Antibody Fv variants against a bacterial ABM domain-containing protein

The target is a bacterial ABM domain-containing protein. Its binding site combines helices and adjoining loops with a hydrophobic pocket lined partly by strand residues.

Target sequence: MLAIILEFDVIPGKEDAFREAWKETTKYIHTNFGSLGSRLHRDENGRFIAYAQWPDHETYKKEHDWSEEGIKCRERMRATLKSEKVTVLHKLDVDIDLLE

Starting Fv: VH: QVQLVQSGAEVKKPGASVKVSCKASGYTLTKRAVNWVRQAPGQGLEWMGDIYFGNGNTQYDKKFQGRVTMTRDTSISTAYMELSRLRSDDTAVYYCARYAGGSIWDPPTLVWGQGTTVTVSS VL: DIQMTQSPSFLSASVGDRVTITCRASQGIDFFLAWYQQKPEKAPKRLIYAGHLLLSGVPSRFSGSGSGTEFTLTISSLQPEDFATYYCQQTETTIWTFGQGTKLEIK

Modelled complex:
């Protein structure tokens, strides 16, 4: 199991729009590309940090067949960000898993 | 890397039809539309319509409704645009375009064909 | 149907100049706007999407802003390779709608 830690650099004042679009995009990814779930966090500085789970590296890294709907929902999320880049902070192989 | 390769230039008389092909290299992306855009000499970009590659569903701009037919052959990753009852003002470069690539976090790239020049003259 | 109107239609400028091109939508399109550059006898090249996001490989002298119905493309210091025609495109709907274009020529 692969865990991904990533940061979103949200435009000040667009936090609620980001939250809604992040939920929509994350649900699309789960349904269509086989992610295992995600959690959105705020760090001590108020930055948005997400944790995402994937079955393996191959399922995560392959080129995905985004539909027109998927592209549009991702653009809604991206429009709330300061730049095109989303920073992947860590790619982690889950070693010991004690979560329920 | 996906490329779109279009059929060669065509010269037609008024009243004829033209069929332009657009072949994608690499694998077929079934959840994406192939768009057709034309540009007359010295003019802007004009969207003609699209075809959803997976099911063959089309939508056409009203300007071309009744004269344009878009089809595809998924076995050879090729889309077609046929324009009938040609007029001199149909002289243009015809482009196909579609989104290709895309990871979870990188945006899909919009890829254009090289263009097909269609000249309609008496 | 959504109509896209660019201004100016024609712009003459010198290398090093700052230029701004405006695009207006006939109805609200939120941030669903792209900018394209087209050089003679070439297919259009997408520069910006979602109103402000630069695509990879696009020089940072290009910037986009706006939302709703009014959008701008700015080139902060023109280079020789920037003399081209620029188009806006609404992406709110599945129909592609382009502005009429802005031809940027060397003074």
């Amino acid at each position: 199991m692969l865990a991904i830690i990533l940061e979103f650099d949200v435009i000040p004042g667009k936090e609620d729009a980001f939250r809604e679009a992040w939920k929509e995009t994350t649900k699309y990814i789960h349904t269509n590309f086989g992610s295992l779930g995600s959690r959105l966090h705020r760090d001590e500085n108020g930055r948005f940090i997400a944790y995402a789970q994937w079955p393996d590296h191959e399922t995560y890294k392959k080129e995905h067949d985004w539909s027109e709907e998927g592209i549009k929902c991702r653009e809604r999320m991206r429009a709330t960000l300061k730049s095109e880049k989303v920073t992947v902070l860590h790619k982690l192989d889950v070693d010991i898993d004690l979560l329920e | 890397q996906v490329q779109l390769v279009q059929s060669g230039a065509e010269v037609k008389k008024p009243g004829a039809s033209v069929k332009v092909s657009c072949k994608a290299s690499g694998y077929t992306l079934t959840k994406r539309a192939v768009n057709w855009v034309r540009q007359a000499p010295g003019q802007g970009l004009e969207w003609m319509g699209d075809i959803y590659f997976g099911n063959g569903n089309t939508q056409y701009d009203k300007k071309f409704q009744g004269r344009v037919t878009m089809t595809r052959d998924t076995s050879i990753s090729t889309a077609y645009m046929e324009l009938s009852r040609l007029r001199s003002d149909d002289t243009a470069v015809y482009y196909c375009a579609r989104y290709a690539g895309g990871s979870i976090w990188d945006p899909p790239t919009l890829v254009w064909g090289q263009g097909t020049t269609v000249t309609v003259s008496s | 149907d959504i109509q896209m109107t660019q201004s100016p239609s024609f712009l003459s400028a010198s290398v090093g100049d700052r230029v701004t091109i405006t695009c207006r939508a006939s109805q609200g399109i939120d941030f669903f706007l792209a900018w394209y550059q087209q050089k003679p006898e070439k297919a259009p090249k997408r520069l910006i999407y979602a109103g402000h996001l630069l695509l990879s490989g696009v020089p940072s002298r290009f910037s986009g802003s706006g939302s709703g119905t009014e959008f701008t493309l700015t080139i902060s210091s023109l280079q020789p390779e920037d003399f081209a025609t620029y188009y806006c495109q609404q992406t709110e709907t599945t129909i592609w709608t382009f502005g009429q274009g802005t031809k940027l020529e060397i003074k």

All structures and outcomes here are computed predictions, and none has been tested by experiment. Binder residues carry the prefix VH or VL, target residues carry none, and numbering is sequential along each chain.

In the starting model, CDR-H3 places VH I104 and VH W105 in the pocket, among L6, F8, I29, F33, W54 and Y60. CDR-H1 follows the target from E63 to E68, while VL covers the stretch from K72 to E84. Each step is made from, and compared with, the best design so far.

Step 1. VL F31G/L53F changes a phenylalanine resting on R76 and A79 and a leucine lying against R78 and S83. Predicted affinity is much lower, and the pair is dropped. The complex cannot be modelled reliably, so the new contacts are unknown. Loss of the VL F31 ring or crowding by VL F53 could be responsible.

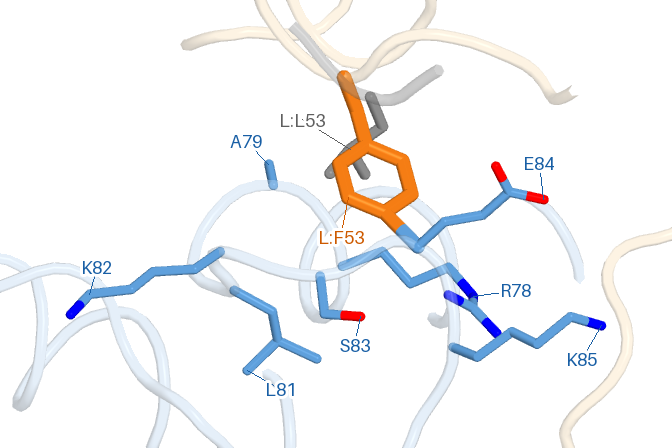
VL L53F is shown near R78, S83 and E84, with the old side chain gray, the new one orange and target residues blue. In every panel, a dashed line is a polar contact in that particular model; some don't hold up in repeat predictions, and the text doesn't count them.

Step 2. VH Y99N/P107G replaces residues that touch I71 and E84, respectively. Predicted binding is essentially unchanged, and the starting design stays. VH N99 still reaches I71, whereas VH G107 has no persistent partner, suggesting that neither original ring is essential.

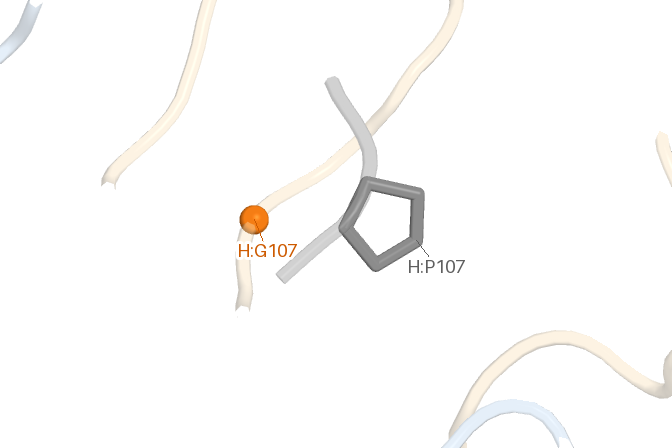
VH P107G is shown with the old binder laid onto the new pose and no target residue near enough to draw.

Step 3. VH I104P is combined with VL F32W. The isoleucine sits among I29, F33, W54, Y60 and H64, and the phenylalanine lies against K72 and R76. The pair is predicted to be neutral and is not kept. VH P104 loses F33 and Y60, VL W32 trades R76 for E75, and VH W105 trades V86 for I29 and M77. These gains and losses may cancel.

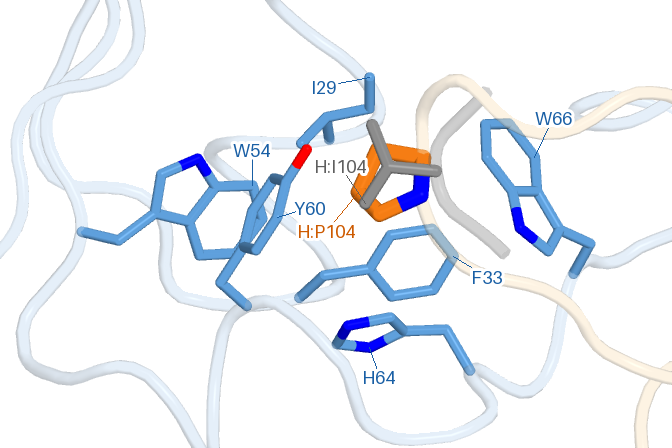
VH I104P is shown among I29, F33, W54, Y60 and H64.

Step 4. VH G102S/I104P and VL L55E change a glycine whose backbone bonds to that of H64, the pocket isoleucine, and a leucine grazing E84. The variant is predicted to bind far more weakly and is discarded. VH S102 keeps the backbone bond and adds a hydrogen bond to R74, while VH P104 sits as in step 3. VL E55 brings a negative charge close to E84. That repulsion may contribute, as may a lost bond between VH R32 and W66.

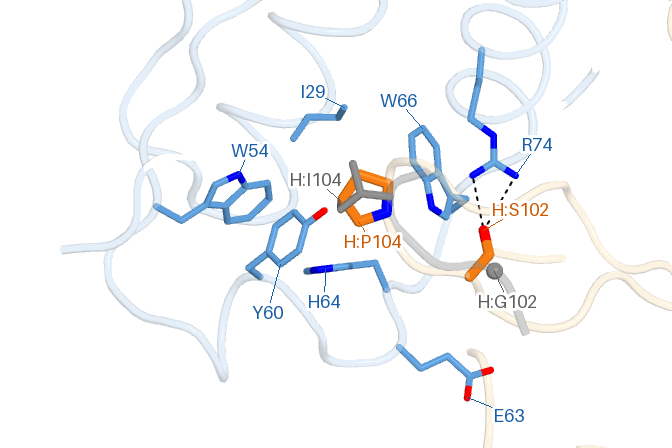
VH G102S/I104P is shown with I29, W54, H64 and R74.

Step 5. VH L29T/G102R and VL L55N replace the leucine against D65, the glycine bonded to H64 and the leucine near E84. Predicted binding is reduced, so none is retained. VH T29 hydrogen-bonds to D65, but VH T30 stops doing so. VH R102 only brushes the target and loses the H64 backbone bond, a plausible source of the decline.

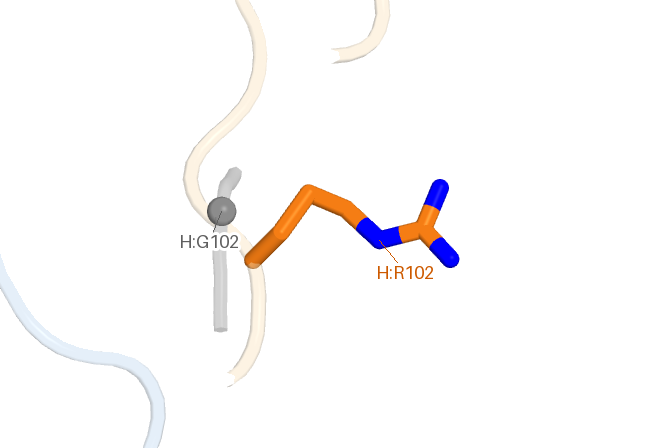
VH G102R is shown with no target residue close enough to draw.

Step 6. VH S103P/I104P changes the pocket isoleucine and a serine whose backbone hydrogen-bonds to W66 and R74. The pair is predicted to be deleterious and is set aside. VH P103 rests on Y60 without either bond, although VH P104 picks up one to R74. Proline lacks an amide hydrogen and restricts the backbone, so two in succession may suit this loop poorly.

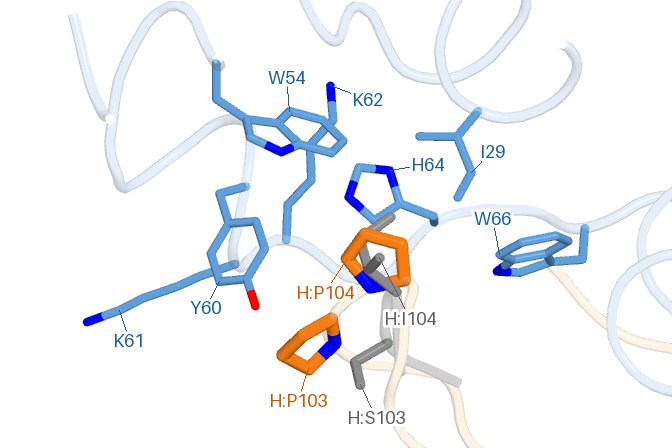
VH S103P/I104P is shown with I29, W54, Y60, H64 and W66.

Step 7. VH G102F/P107D replaces the glycine bonded to H64 and the proline against E84. Predicted affinity is about the same, and the starting design remains. VH F102 preserves the H64 bond, adds a backbone bond to W66 and lies against W66, I71 and R74, so a large residue can fit here. Any benefit may be offset by VH D107, whose negative charge sits beside E84.

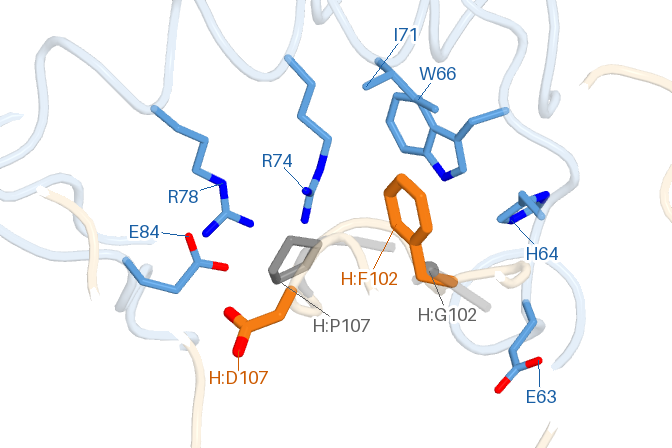
VH G102F/P107D is shown with H64, W66, I71, R74 and E84.

Step 8. VH I104V and VL F32W change the pocket isoleucine and the phenylalanine on K72 and R76. The variant is predicted to bind more tightly and becomes the best design so far. VH V104 retains only W54, but the broader ring of VL W32 spans K72, E75 and R76. VH K31 gains a backbone bond with E68, VH P107 reaches R74, and VH P108 reaches W66. Comparison with step 3 favors valine over proline at VH 104, perhaps because it leaves the backbone freer. The tryptophan's own contribution is not isolated.

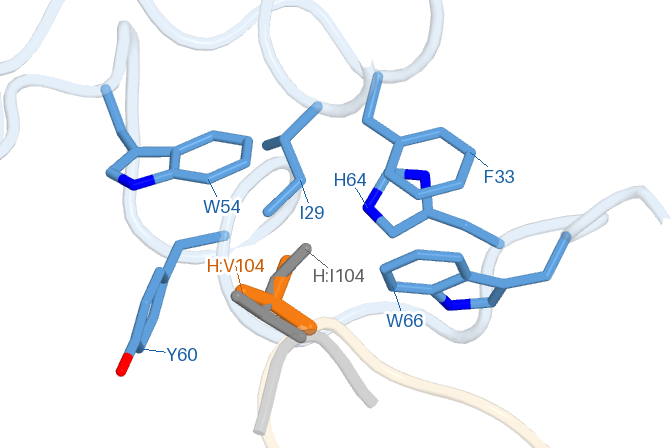
VH I104V is shown among I29, F33, W54, Y60 and H64.

Step 9. VH G101R/S103P is combined with VL L55D. The glycine now only skims E63 and H64, the serine lightly touches the same loop, and the leucine has no consistent contact. Predicted binding is greatly reduced, and the changes are rejected. No dependable model of the complex emerges, so contacts cannot explain the result. A stiffened loop and another acid at VL 55 are both possible causes.

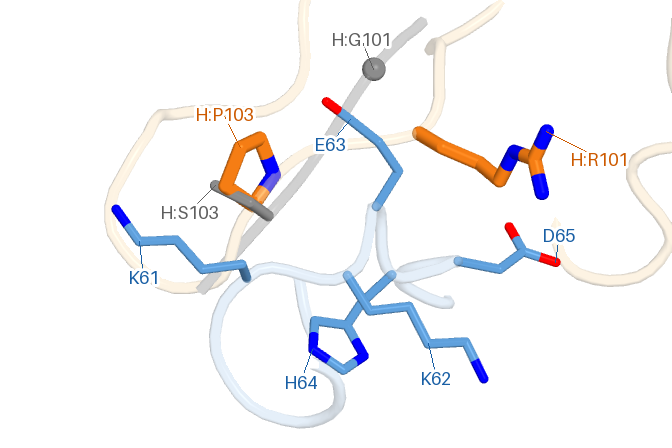
VH G101R/S103P is shown beside K61, K62, E63, H64 and D65.

Step 10. VH S103P/P108I changes that serine and a proline resting on W66 and I71. Predicted affinity is lower, and the step 8 design stands. VH P103 meets E63, VH I108 meets W66 and R74, and the contacts of VH K31 with E68 and VH P107 with R74 disappear. The recurrence of VH S103P among the poorer variants casts suspicion on it.

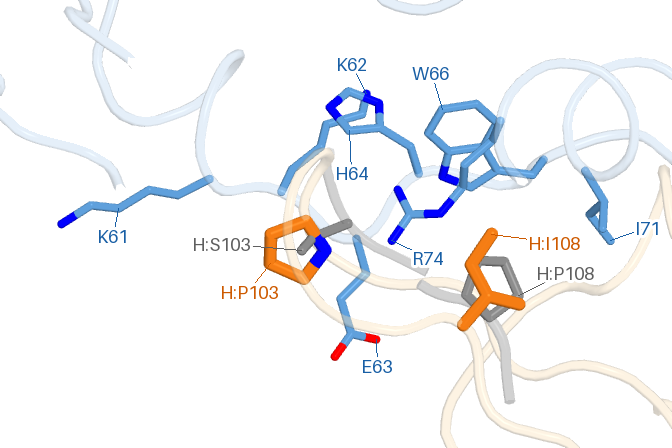
VH S103P/P108I is shown with E63, W66, I71 and R74.

Step 11. VH G101R/S103P changes the two residues lightly touching the loop around E63, this time leaving VL alone. The variant is predicted to bind much more weakly and is not kept. VH R101 bonds to the E63 backbone and lies along E63, H64 and D65, while VH P103 touches E63. These added contacts do not explain the loss, which may reflect loop strain. A large drop evidently does not require VL L55D.

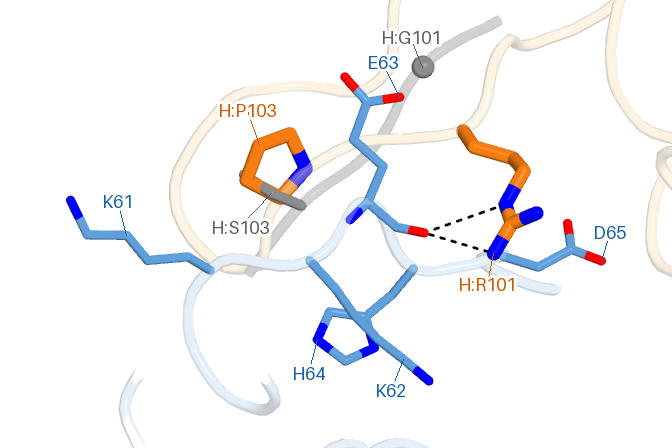
VH G101R/S103P is shown along the target residues K61 to D65.

Step 12. VH A33P/G102S replaces two residues that hydrogen-bond through their backbones, to E68 and H64 respectively. Predicted binding is reduced, and both changes are dropped. VH S102 keeps H64 and adds bonds to W66, but VH P33 and VH K31 lose E68. Proline cannot donate a backbone hydrogen bond and may distort CDR-H1, though a cost from the serine cannot be excluded.

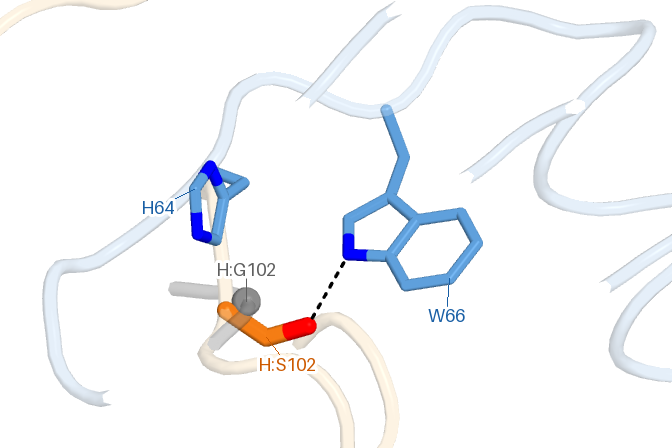
VH G102S is shown with H64 and W66.

Step 13. VH A33L/P108A changes the alanine bonded to E68 and the proline on W66 and I71. The combination is predicted to be deleterious and is discarded. VH L33 keeps its bond and adds side-chain contact with E68, whereas VH A108 merely grazes R74. Reduced packing at VH 108 is a likely cause, along with a lost hydrogen bond from VL Y49 to E84.

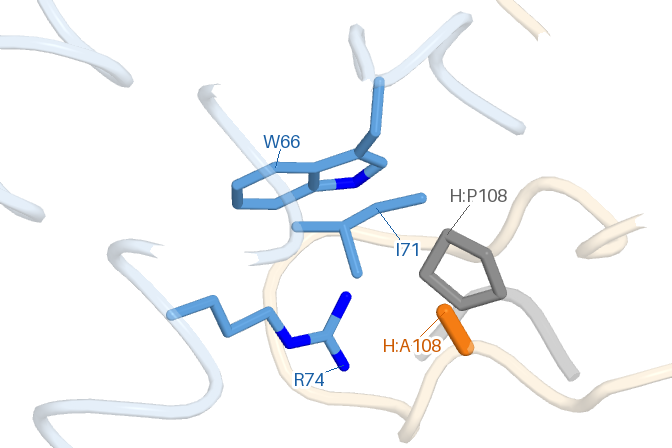
VH P108A is shown with W66, I71 and R74.

Step 14. VH R32Q/G101R/P108I replaces an arginine that bonds to the W66 backbone and touches I71, the glycine near E63 and H64, and the proline on W66 and I71. Predicted affinity is higher, and all three are carried forward. VH Q32 keeps the W66 bond, VH R101 bonds to the E63 backbone and lies along H64 and D65, and VH I108 covers W66, I71 and R74. Backbone bonds to E68 give way to bonds from VH T30 and VH K31 to D65, which also forms a salt bridge with VH R98. Arginine plausibly suits the acidic loop and isoleucine the nonpolar patch, but neither is isolated. Both previously appeared only with VH S103P, which further implicates that proline.

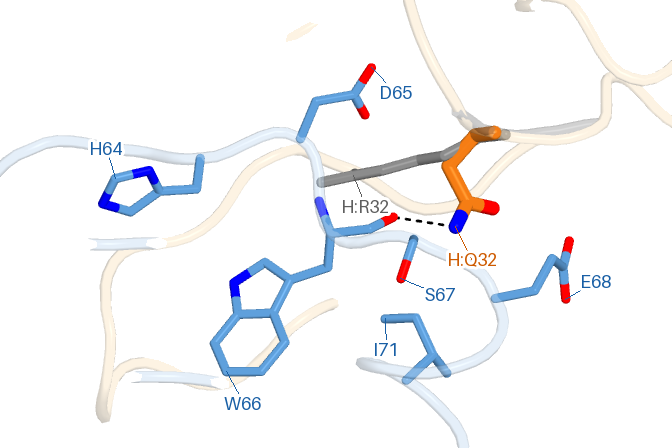
VH R32Q is shown with D65, W66, E68 and I71.

Step 15. VH G102H/V104F is combined with VL Y49D. The glycine bonds to H64 and W66, the valine touches I29 and W54 and bonds to R74, and the tyrosine lies on E75 and hydrogen-bonds to E84. Predicted affinity is far lower, so the step 14 design stays. VH F104 contacts more of the pocket, but VH H102 exchanges both backbone bonds for a bond to R74. VL D49 pairs with R78 while sitting close to the like-charged E75. Repulsion and lost backbone pairing probably outweigh any packing gain.

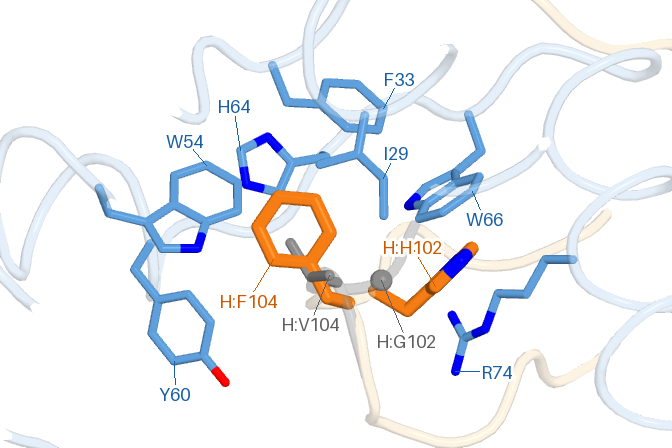
VH G102H/V104F is shown with I29, F33, W54, Y60, H64, W66 and R74.

Step 16. VH L29S/D106G changes a leucine now in marginal contact with D65 and an aspartate whose backbone bonds to R74. Predicted binding is improved, making this the best design so far. VH S29 hydrogen-bonds to D65, which loses its bonds to VH T30, VH K31 and VH R98. VH G106 keeps the R74 bond. A small polar partner for D65 may help, as may added flexibility or one less acid near this acidic surface, but the contacts do not settle the cause.

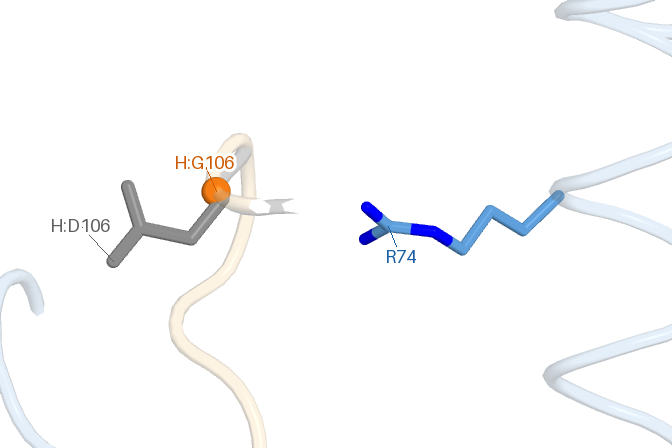
VH D106G is shown with R74.

Step 17. VH G102A and VL T93D replace the glycine bonded to H64 and W66 and a threonine just within reach of K72. The pair is predicted to be neutral and is not adopted. VH A102 preserves both backbone bonds, and VL D93 forms no lasting contact, consistent with a largely undisturbed interface.

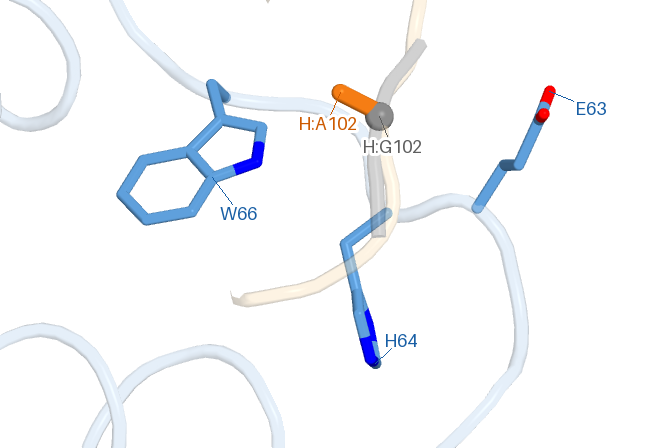
VH G102A is shown with E63, H64 and W66.

Step 18. VH Q32D and VL W32D change the glutamine bonded to the W66 backbone and the tryptophan across K72, E75 and R76. The variant is predicted to bind far more weakly and is rejected. Neither aspartate holds a contact, and VL Y49 loses its bond to E84. Aspartate probably lacks both the glutamine's ability to donate a hydrogen bond and the tryptophan's packing surface.

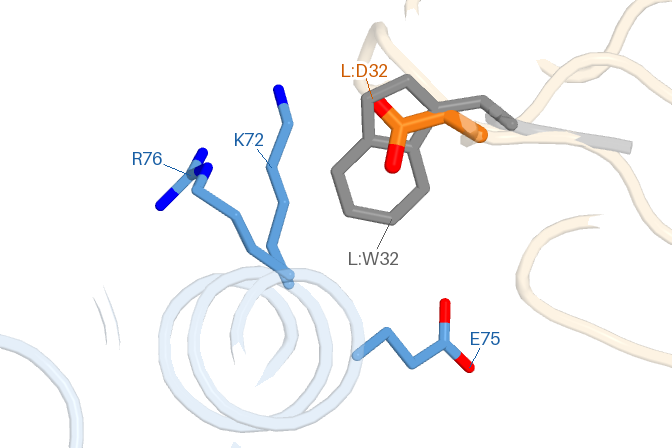
VL W32D is shown with K72, E75 and R76.

The best design overall comes from step 16 and carries VH L29S/R32Q/G101R/I104V/D106G/P108I with VL F32W. Its predicted affinity is much higher than that of the starting Fv, and its interface is modelled with confidence.

Final Fv: VH: QVQLVQSGAEVKKPGASVKVSCKASGYTSTKQAVNWVRQAPGQGLEWMGDIYFGNGNTQYDKKFQGRVTMTRDTSISTAYMELSRLRSDDTAVYYCARYARGSVWGPITLVWGQGTTVTVSS VL: DIQMTQSPSFLSASVGDRVTITCRASQGIDFWLAWYQQKPEKAPKRLIYAGHLLLSGVPSRFSGSGSGTEFTLTISSLQPEDFATYYCQQTETTIWTFGQGTKLEIK

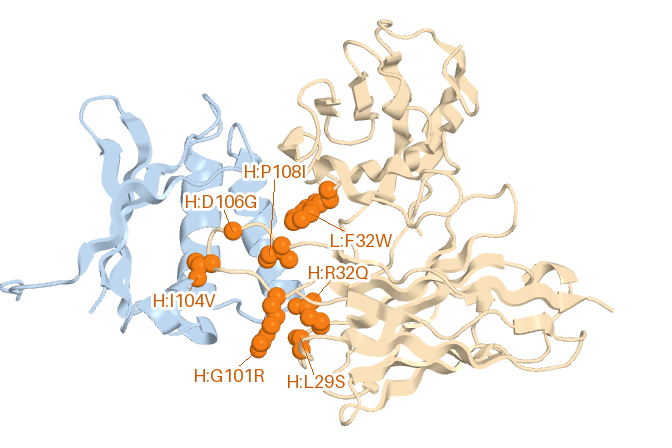
The whole final complex is shown with the target pale blue, the binder pale orange and the side chains that differ from the start as orange spheres.

The predictions favor a CDR-H3 that combines hydrophobic packing with backbone hydrogen bonds. VH W105, which is never varied, occupies the pocket against L6, F8, I29, Y60, M77 and V86. Valine suffices at VH 104, and isoleucine at VH 108 covers W66, I71 and R74. VH 102 tolerates glycine, alanine or phenylalanine with its H64 backbone bond intact, while VH 106 needs no side chain to bond to R74.

Along E63 to W66, the favored design offers hydrogen-bond donors and positive charge through VH S29, VH Q32 and VH R101. From K72 to E84, it offers aromatic surfaces through VL F31, VL W32 and VL Y49. Because changes come in groups, most single-position preferences remain inferences. The predictions argue against proline at VH 103, acids at VL 49 or VL 55 near E75 and E84, and replacing the VL aromatic rings with small or charged residues.